Side-chain swaps in a nanobody against phosphopantetheine adenylyltransferase

The target was phosphopantetheine adenylyltransferase from Bacillota: MPTAIFCGAFDPVTNGHMDLIERASKLFDQLYVFVAPNSEKHQVFTAERRLAWLEQACIPYKNVSCRIQKGLTVDAAKSVHAKYLIRGMRNSQDFEYELNMAAMNRSIDDSIETICLFTKPEHMFCSSSNVRELLRYHLDISAFVPDCVRMDLKGGYHENIE

The starting nanobody, numbered sequentially along its chain, was: EVQLVESGGGLVQPGGSLRLSCAASGFTFYYYRMSWVRQAPGKGLEWIGRIDTANRTDYNPSLKSLVTISRDNSKNTLYLQMNSLRAEDTATYYCARVNTYAIGPETRASDYDYWGQGTTVTVSS

All structures and outcomes described here were computed rather than measured, and real binding may differ.

1. With R56S, the binder was expected to bind far less tightly, and the starting design remained the incumbent. Arg56 in CDR2 had only grazed the target's Glu55, Cys58 and Val64, yet the serine candidate could not be placed reliably on the target. Such light contacts did not explain so large a loss.

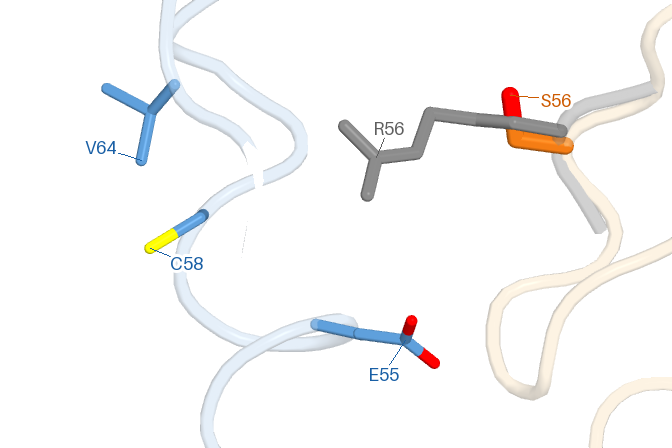
R56S beside target Glu55, Cys58 and Val64, with the old side chain in gray, the new one in orange and target residues in blue. In every panel, a dashed line is a polar contact in that particular model; the text goes by what most predictions agree on, which may be fewer bonds.

2. The Y101W candidate, built from the incumbent, was predicted to be much the weaker binder. Tyr101 in CDR3 had rested against target Pro37, Ile68 and Lys70, hydrogen-bonding to Asn38 and, through its own backbone, to Lys70. Tryptophan gave no dependable complex, perhaps because this site did not suit a larger ring with no hydroxyl.

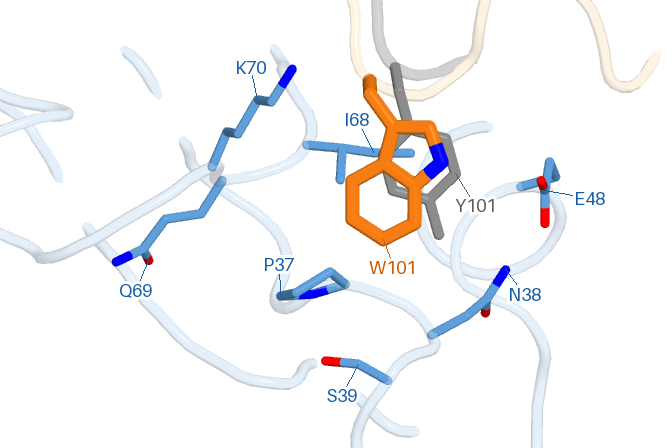
Y101W among target Pro37, Asn38, Ile68 and Lys70.

3. For R33I, the computed result was a large loss of binding relative to the incumbent. Arg33 in CDR1 had formed a salt bridge with target Glu55 and a hydrogen bond to the backbone of Cys66. The hydrocarbon side chain of isoleucine could supply neither, and the candidate's placement was uncertain.

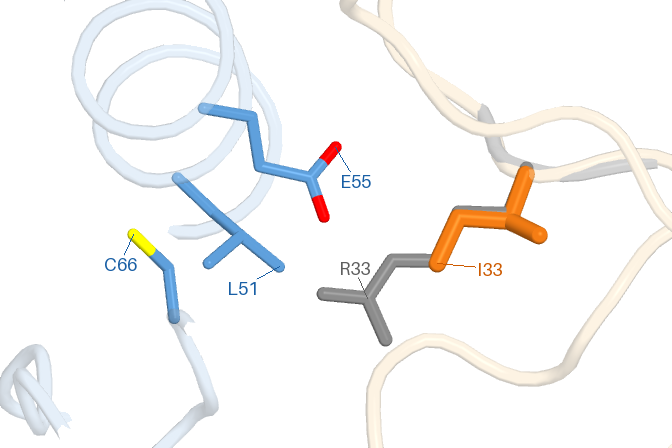
R33I, superimposed on the earlier design's pose, with target Leu51, Glu55 and Cys66.

4. Taken alone, D52R was predicted to weaken binding greatly. Asp52 in CDR2 had lain against target Glu55, acid beside acid, so a positive charge might have seemed complementary. No convincing arrangement emerged with arginine, however, possibly because it was too long for the space.

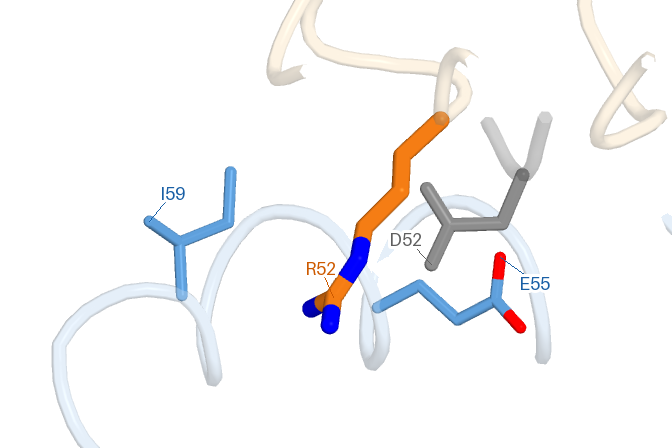
D52R near target Glu55 and Ile59.

5. With Y30R, the binder was expected to bind more tightly, and this candidate became the incumbent. Tyr30 in CDR1 had leaned on target Asp152 and hydrogen-bonded to it, whereas arginine formed a salt bridge there. The charge pairing apparently outweighed the cost of approaching the target's positively charged Arg49.

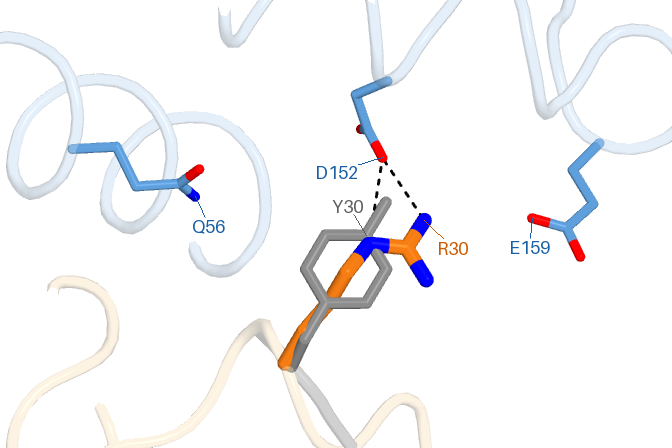
Y30R with target Gln56, Asp152 and Glu159.

6. The I103L candidate was built on the new incumbent and was modelled as neither appreciably stronger nor weaker. Both isomers lay against target Lys70 from this CDR3 position, which suggested that the contact was indifferent to where the side chain branched. The swap was not kept.

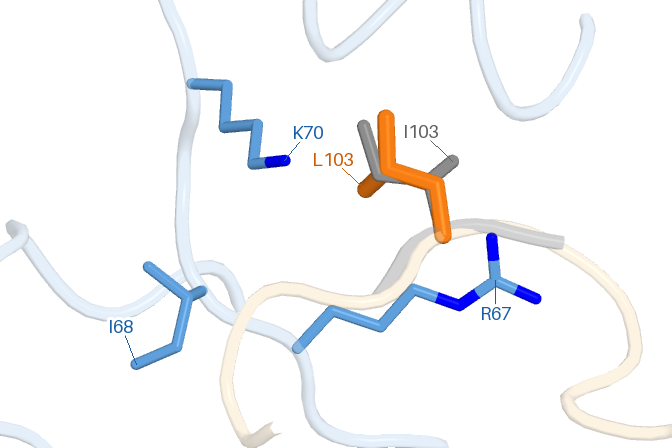
I103L alongside target Arg67, Ile68 and Lys70.

7. For Y101F, predicted binding fell far below that of the incumbent, with no well-defined complex. Phenylalanine retained the ring that had met target Pro37, Ile68 and Lys70, and lacked only the hydroxyl. Together with the tryptophan result, this pointed to a role for that group in these designs, plausibly in bonding to target Asn38.

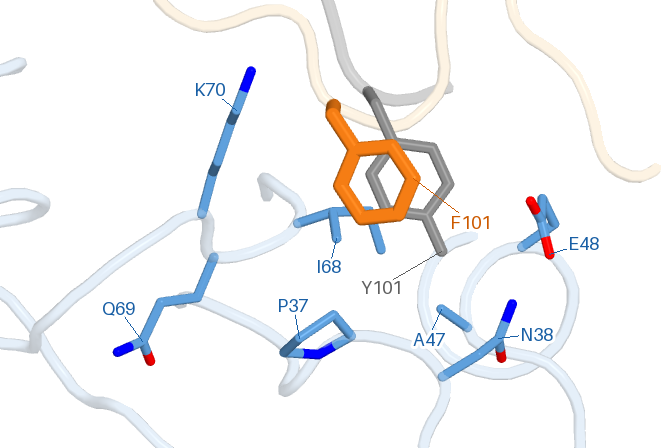
Y101F amid target Pro37, Asn38, Ile68 and Lys70.

8. R33I, now in the presence of the binder's Arg30, was again expected to bind far less tightly than the incumbent. No reliable placement was found. The salt bridge gained at target Asp152 evidently could not replace the links from binder Arg33 to Glu55 and Cys66.

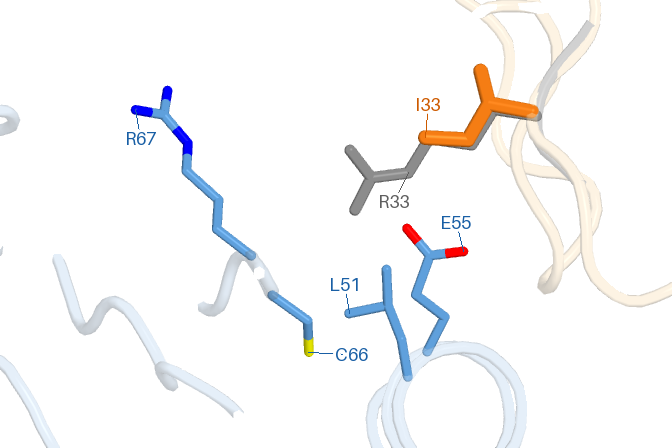
R33I laid over the earlier design's pose, beside target Leu51, Glu55, Cys66 and Arg67.

9. With R33K, the binder was predicted to hold the target much less tightly, and its position became uncertain. Lysine preserved the positive charge but was shorter and lacked arginine's flat, multi-donor guanidinium group. Engaging target Glu55 and the Cys66 backbone together probably depended on that geometry as well as on charge.

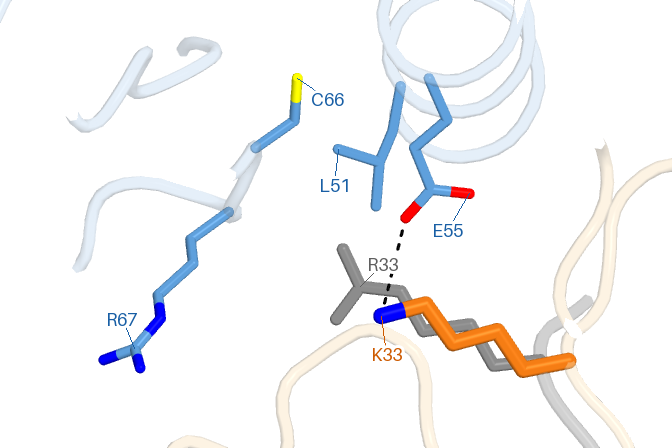
R33K next to target Glu55, Cys66 and Arg67.

10. The Y31A candidate, made from the incumbent, was computed to be by far the weaker binder. Tyr31 in CDR1 had covered Glu48, Arg49 and Ala52 on a target helix and hydrogen-bonded to Arg49 and Asp152. A methyl group offered little of that surface and none of the polarity, a likely reason why no credible complex formed.

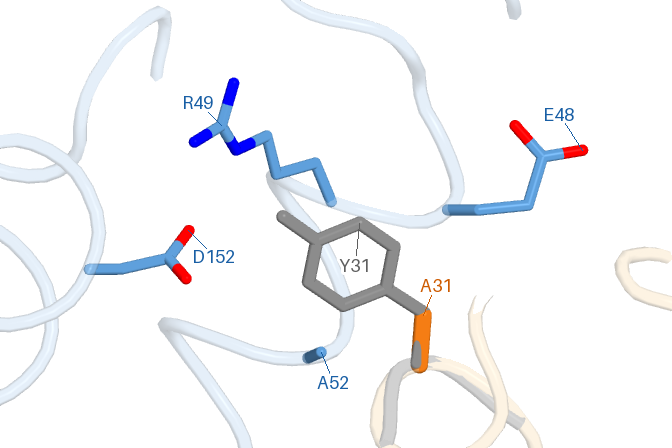
Y31A, overlaid on the earlier design's pose, with target Glu48, Arg49, Ala52 and Asp152.

11. For R33G, the modelled result was a steep loss of binding, without a trustworthy pose. Glycine removed the side chain that had reached target Glu55 and Cys66, and it may also have loosened the CDR1 backbone.

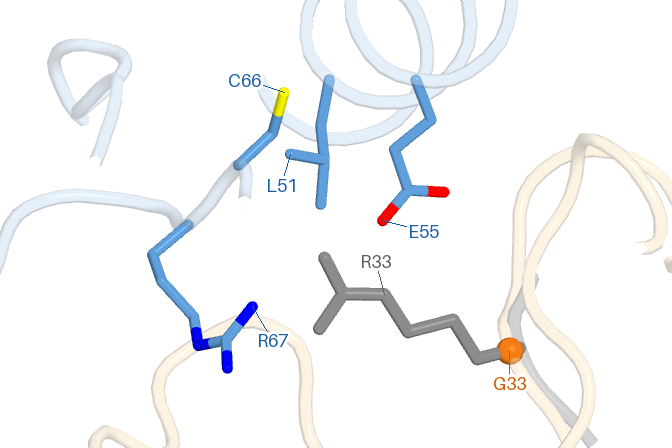
R33G near target Leu51, Glu55 and Cys66.

12. On its own, R33S was predicted to leave binding far weaker than the incumbent's, and the complex was again ill defined. Serine could donate a hydrogen bond, but it was uncharged and presumably too short to span target Glu55 and Cys66 as arginine had.

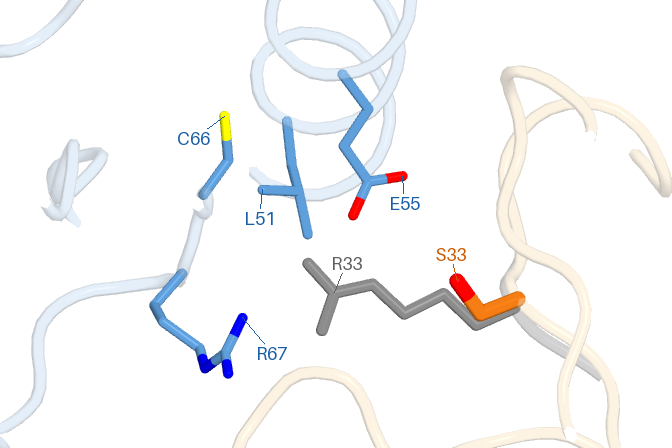
R33S with target Glu55, Cys66 and Arg67.

13. With D52N, the binder was expected to bind more tightly, and the swap joined Y30R in the incumbent. Asparagine kept the contact with target Glu55 while removing the neighbouring negative charge. Set against the arginine candidate, this suggested that the position benefited from relief of repulsion at nearly unchanged size.

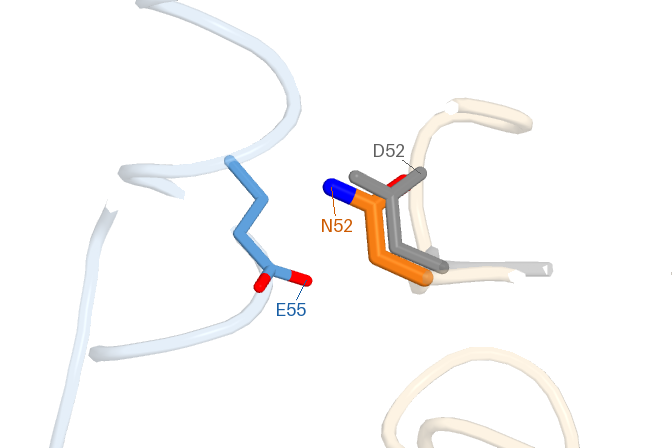
D52N beside target Glu55.

14. The E106P candidate, built from that incumbent, was predicted to be the stronger binder and replaced it. Neither residue at this CDR3 position touched the target consistently. Elsewhere, binder Thr100 gained a hydrogen bond to target Glu48, and binder Arg50 came near the like-charged target Arg67. Binder Tyr31 lost contact with target Ala52, and binder Tyr101 lost its hydrogen bonds to target Asn38. Proline may have stiffened or reshaped the loop, but these mixed changes did not clearly explain the gain.

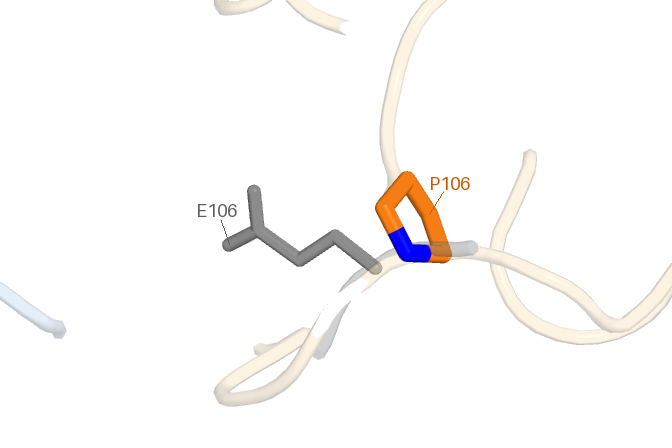
E106P, with no target residue close enough to be drawn.

15. For R50Y, the computed result was a loss of binding relative to the incumbent. Tyrosine at this CDR2 position removed the positive charge near target Arg67 but made no lasting contact itself. Binder Tyr101 regained a bond to the target's Asn38 backbone, and binder Ile103 met target Lys70. However, the hydrogen bonds from binder Thr100 to target Glu48 and from the Ile103 backbone to target Arg67 disappeared, and these may have mattered more.

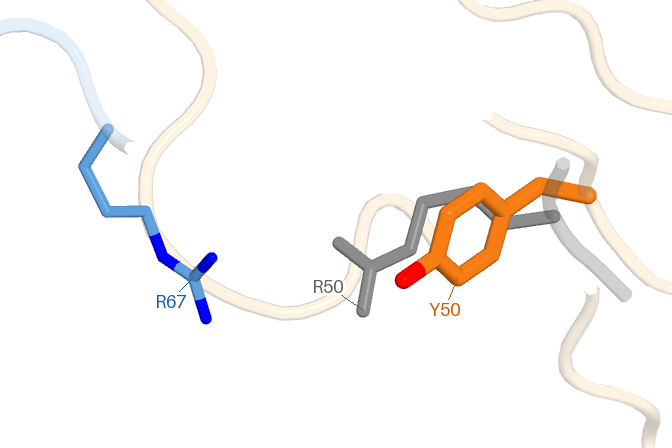
R50Y beside target Arg67.

16. Taken alone, R33Y was expected to weaken binding severely, and it gave no settled complex. In this incumbent, binder Arg33 no longer showed its bonds to target Glu55 and Cys66, and instead lay near the like-charged target Arg67. Its contacts therefore did not account for the loss, although a rigid ring may have fitted poorly.

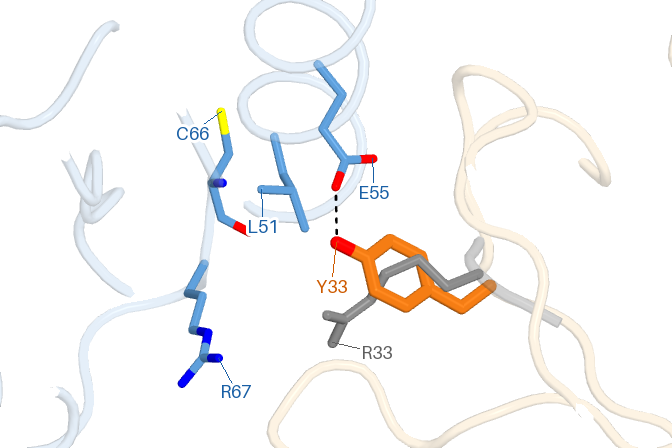
R33Y among target Leu51, Glu55, Cys66 and Arg67.

17. With A102D, the binder was predicted to bind less tightly, and the incumbent stood. Ala102 in CDR3 had brushed target Arg67, and aspartate only skimmed Arg67 and Lys70, forming a salt bridge with neither. Binder Arg33 recovered its bonds to target Glu55 and Cys66, and binder Arg50 was no longer close to Arg67. Those changes seemingly failed to offset the loss of binder Thr100's packing against target Ile68 and of binder Ile103's backbone bond to Arg67.

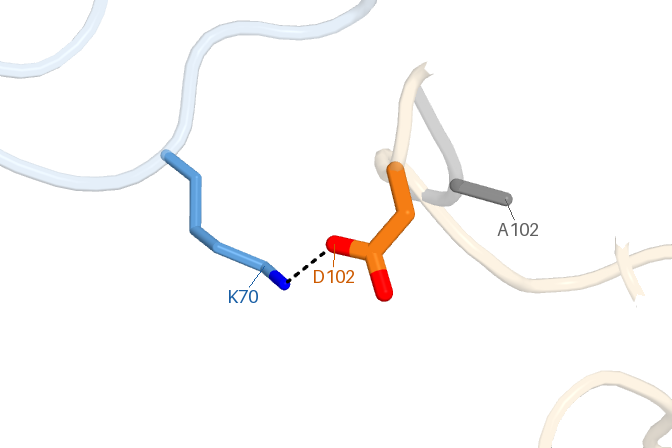
A102D near target Lys70.

18. The R56S candidate, this time built from the incumbent carrying Y30R/D52N/E106P, was modelled as much the weaker binder. Here binder Arg56 had hydrogen-bonded to the backbone of target Tyr61 and Val64, whereas serine made no stable contact, probably for lack of reach. The bond from the binder's Ile103 backbone to target Arg67 also vanished. Binder Arg33 and Arg50 no longer lay near Arg67, and binder Tyr101 regained a bond to the target's Asn38 backbone, but these changes evidently did not compensate.

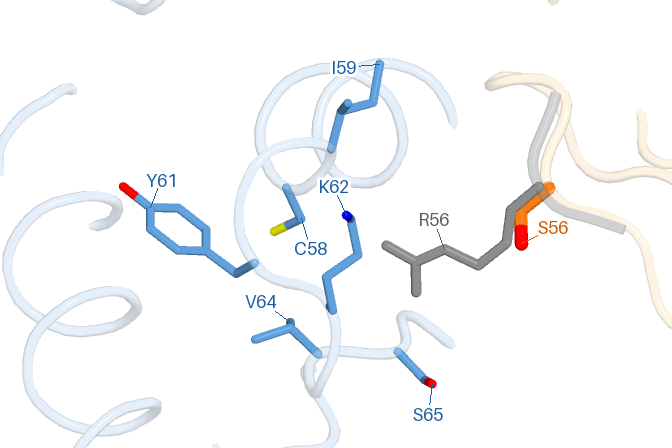
R56S with target Cys58, Tyr61, Lys62 and Val64.

The best design carried Y30R/D52N/E106P and was predicted, with a confidently modelled interface, to bind far more tightly than the start: EVQLVESGGGLVQPGGSLRLSCAASGFTFRYYRMSWVRQAPGKGLEWIGRINTANRTDYNPSLKSLVTISRDNSKNTLYLQMNSLRAEDTATYYCARVNTYAIGPPTRASDYDYWGQGTTVTVSS

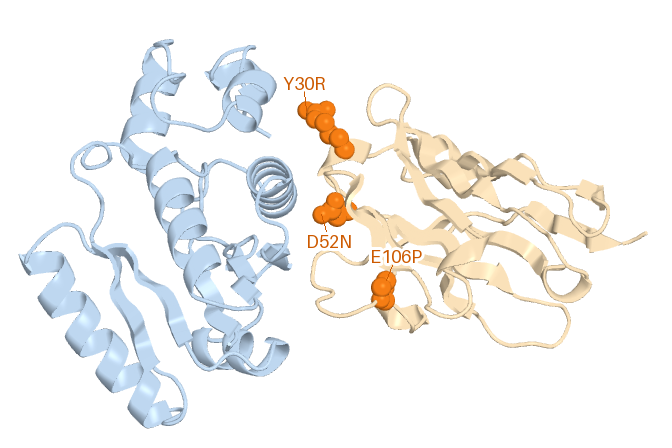
The whole final complex, with the target in pale blue, the binder in pale orange and the side chains that differ from the start as orange spheres.

The predictions favored a binder with arginine at position 30 to pair with target Asp152, and tyrosine at 31 to cover target Glu48 and Arg49 while bonding to Arg49 and Asp152. Beside target Glu55 they preferred a compact, neutral asparagine at 52 to either aspartate or arginine, and at 56 they favored an arginine able to reach the target backbone. Arginine at 33 and tyrosine at 101 outperformed every replacement tried, even lysine and phenylalanine respectively, although their early polar contacts were absent from the final model. Binder Tyr32, Thr53, Ala54 and Thr100 also lined the target's helical face but were never varied.

In the binder's CDR3, proline was favored over glutamate at 106, and leucine matched isoleucine at 103 in the one setting tested. The predictions argued against shortening binder Tyr31 or Arg56, placing aspartate at 102, or exchanging Arg50 for tyrosine. Improving the match of charges appeared to help only where the surrounding fit was largely preserved.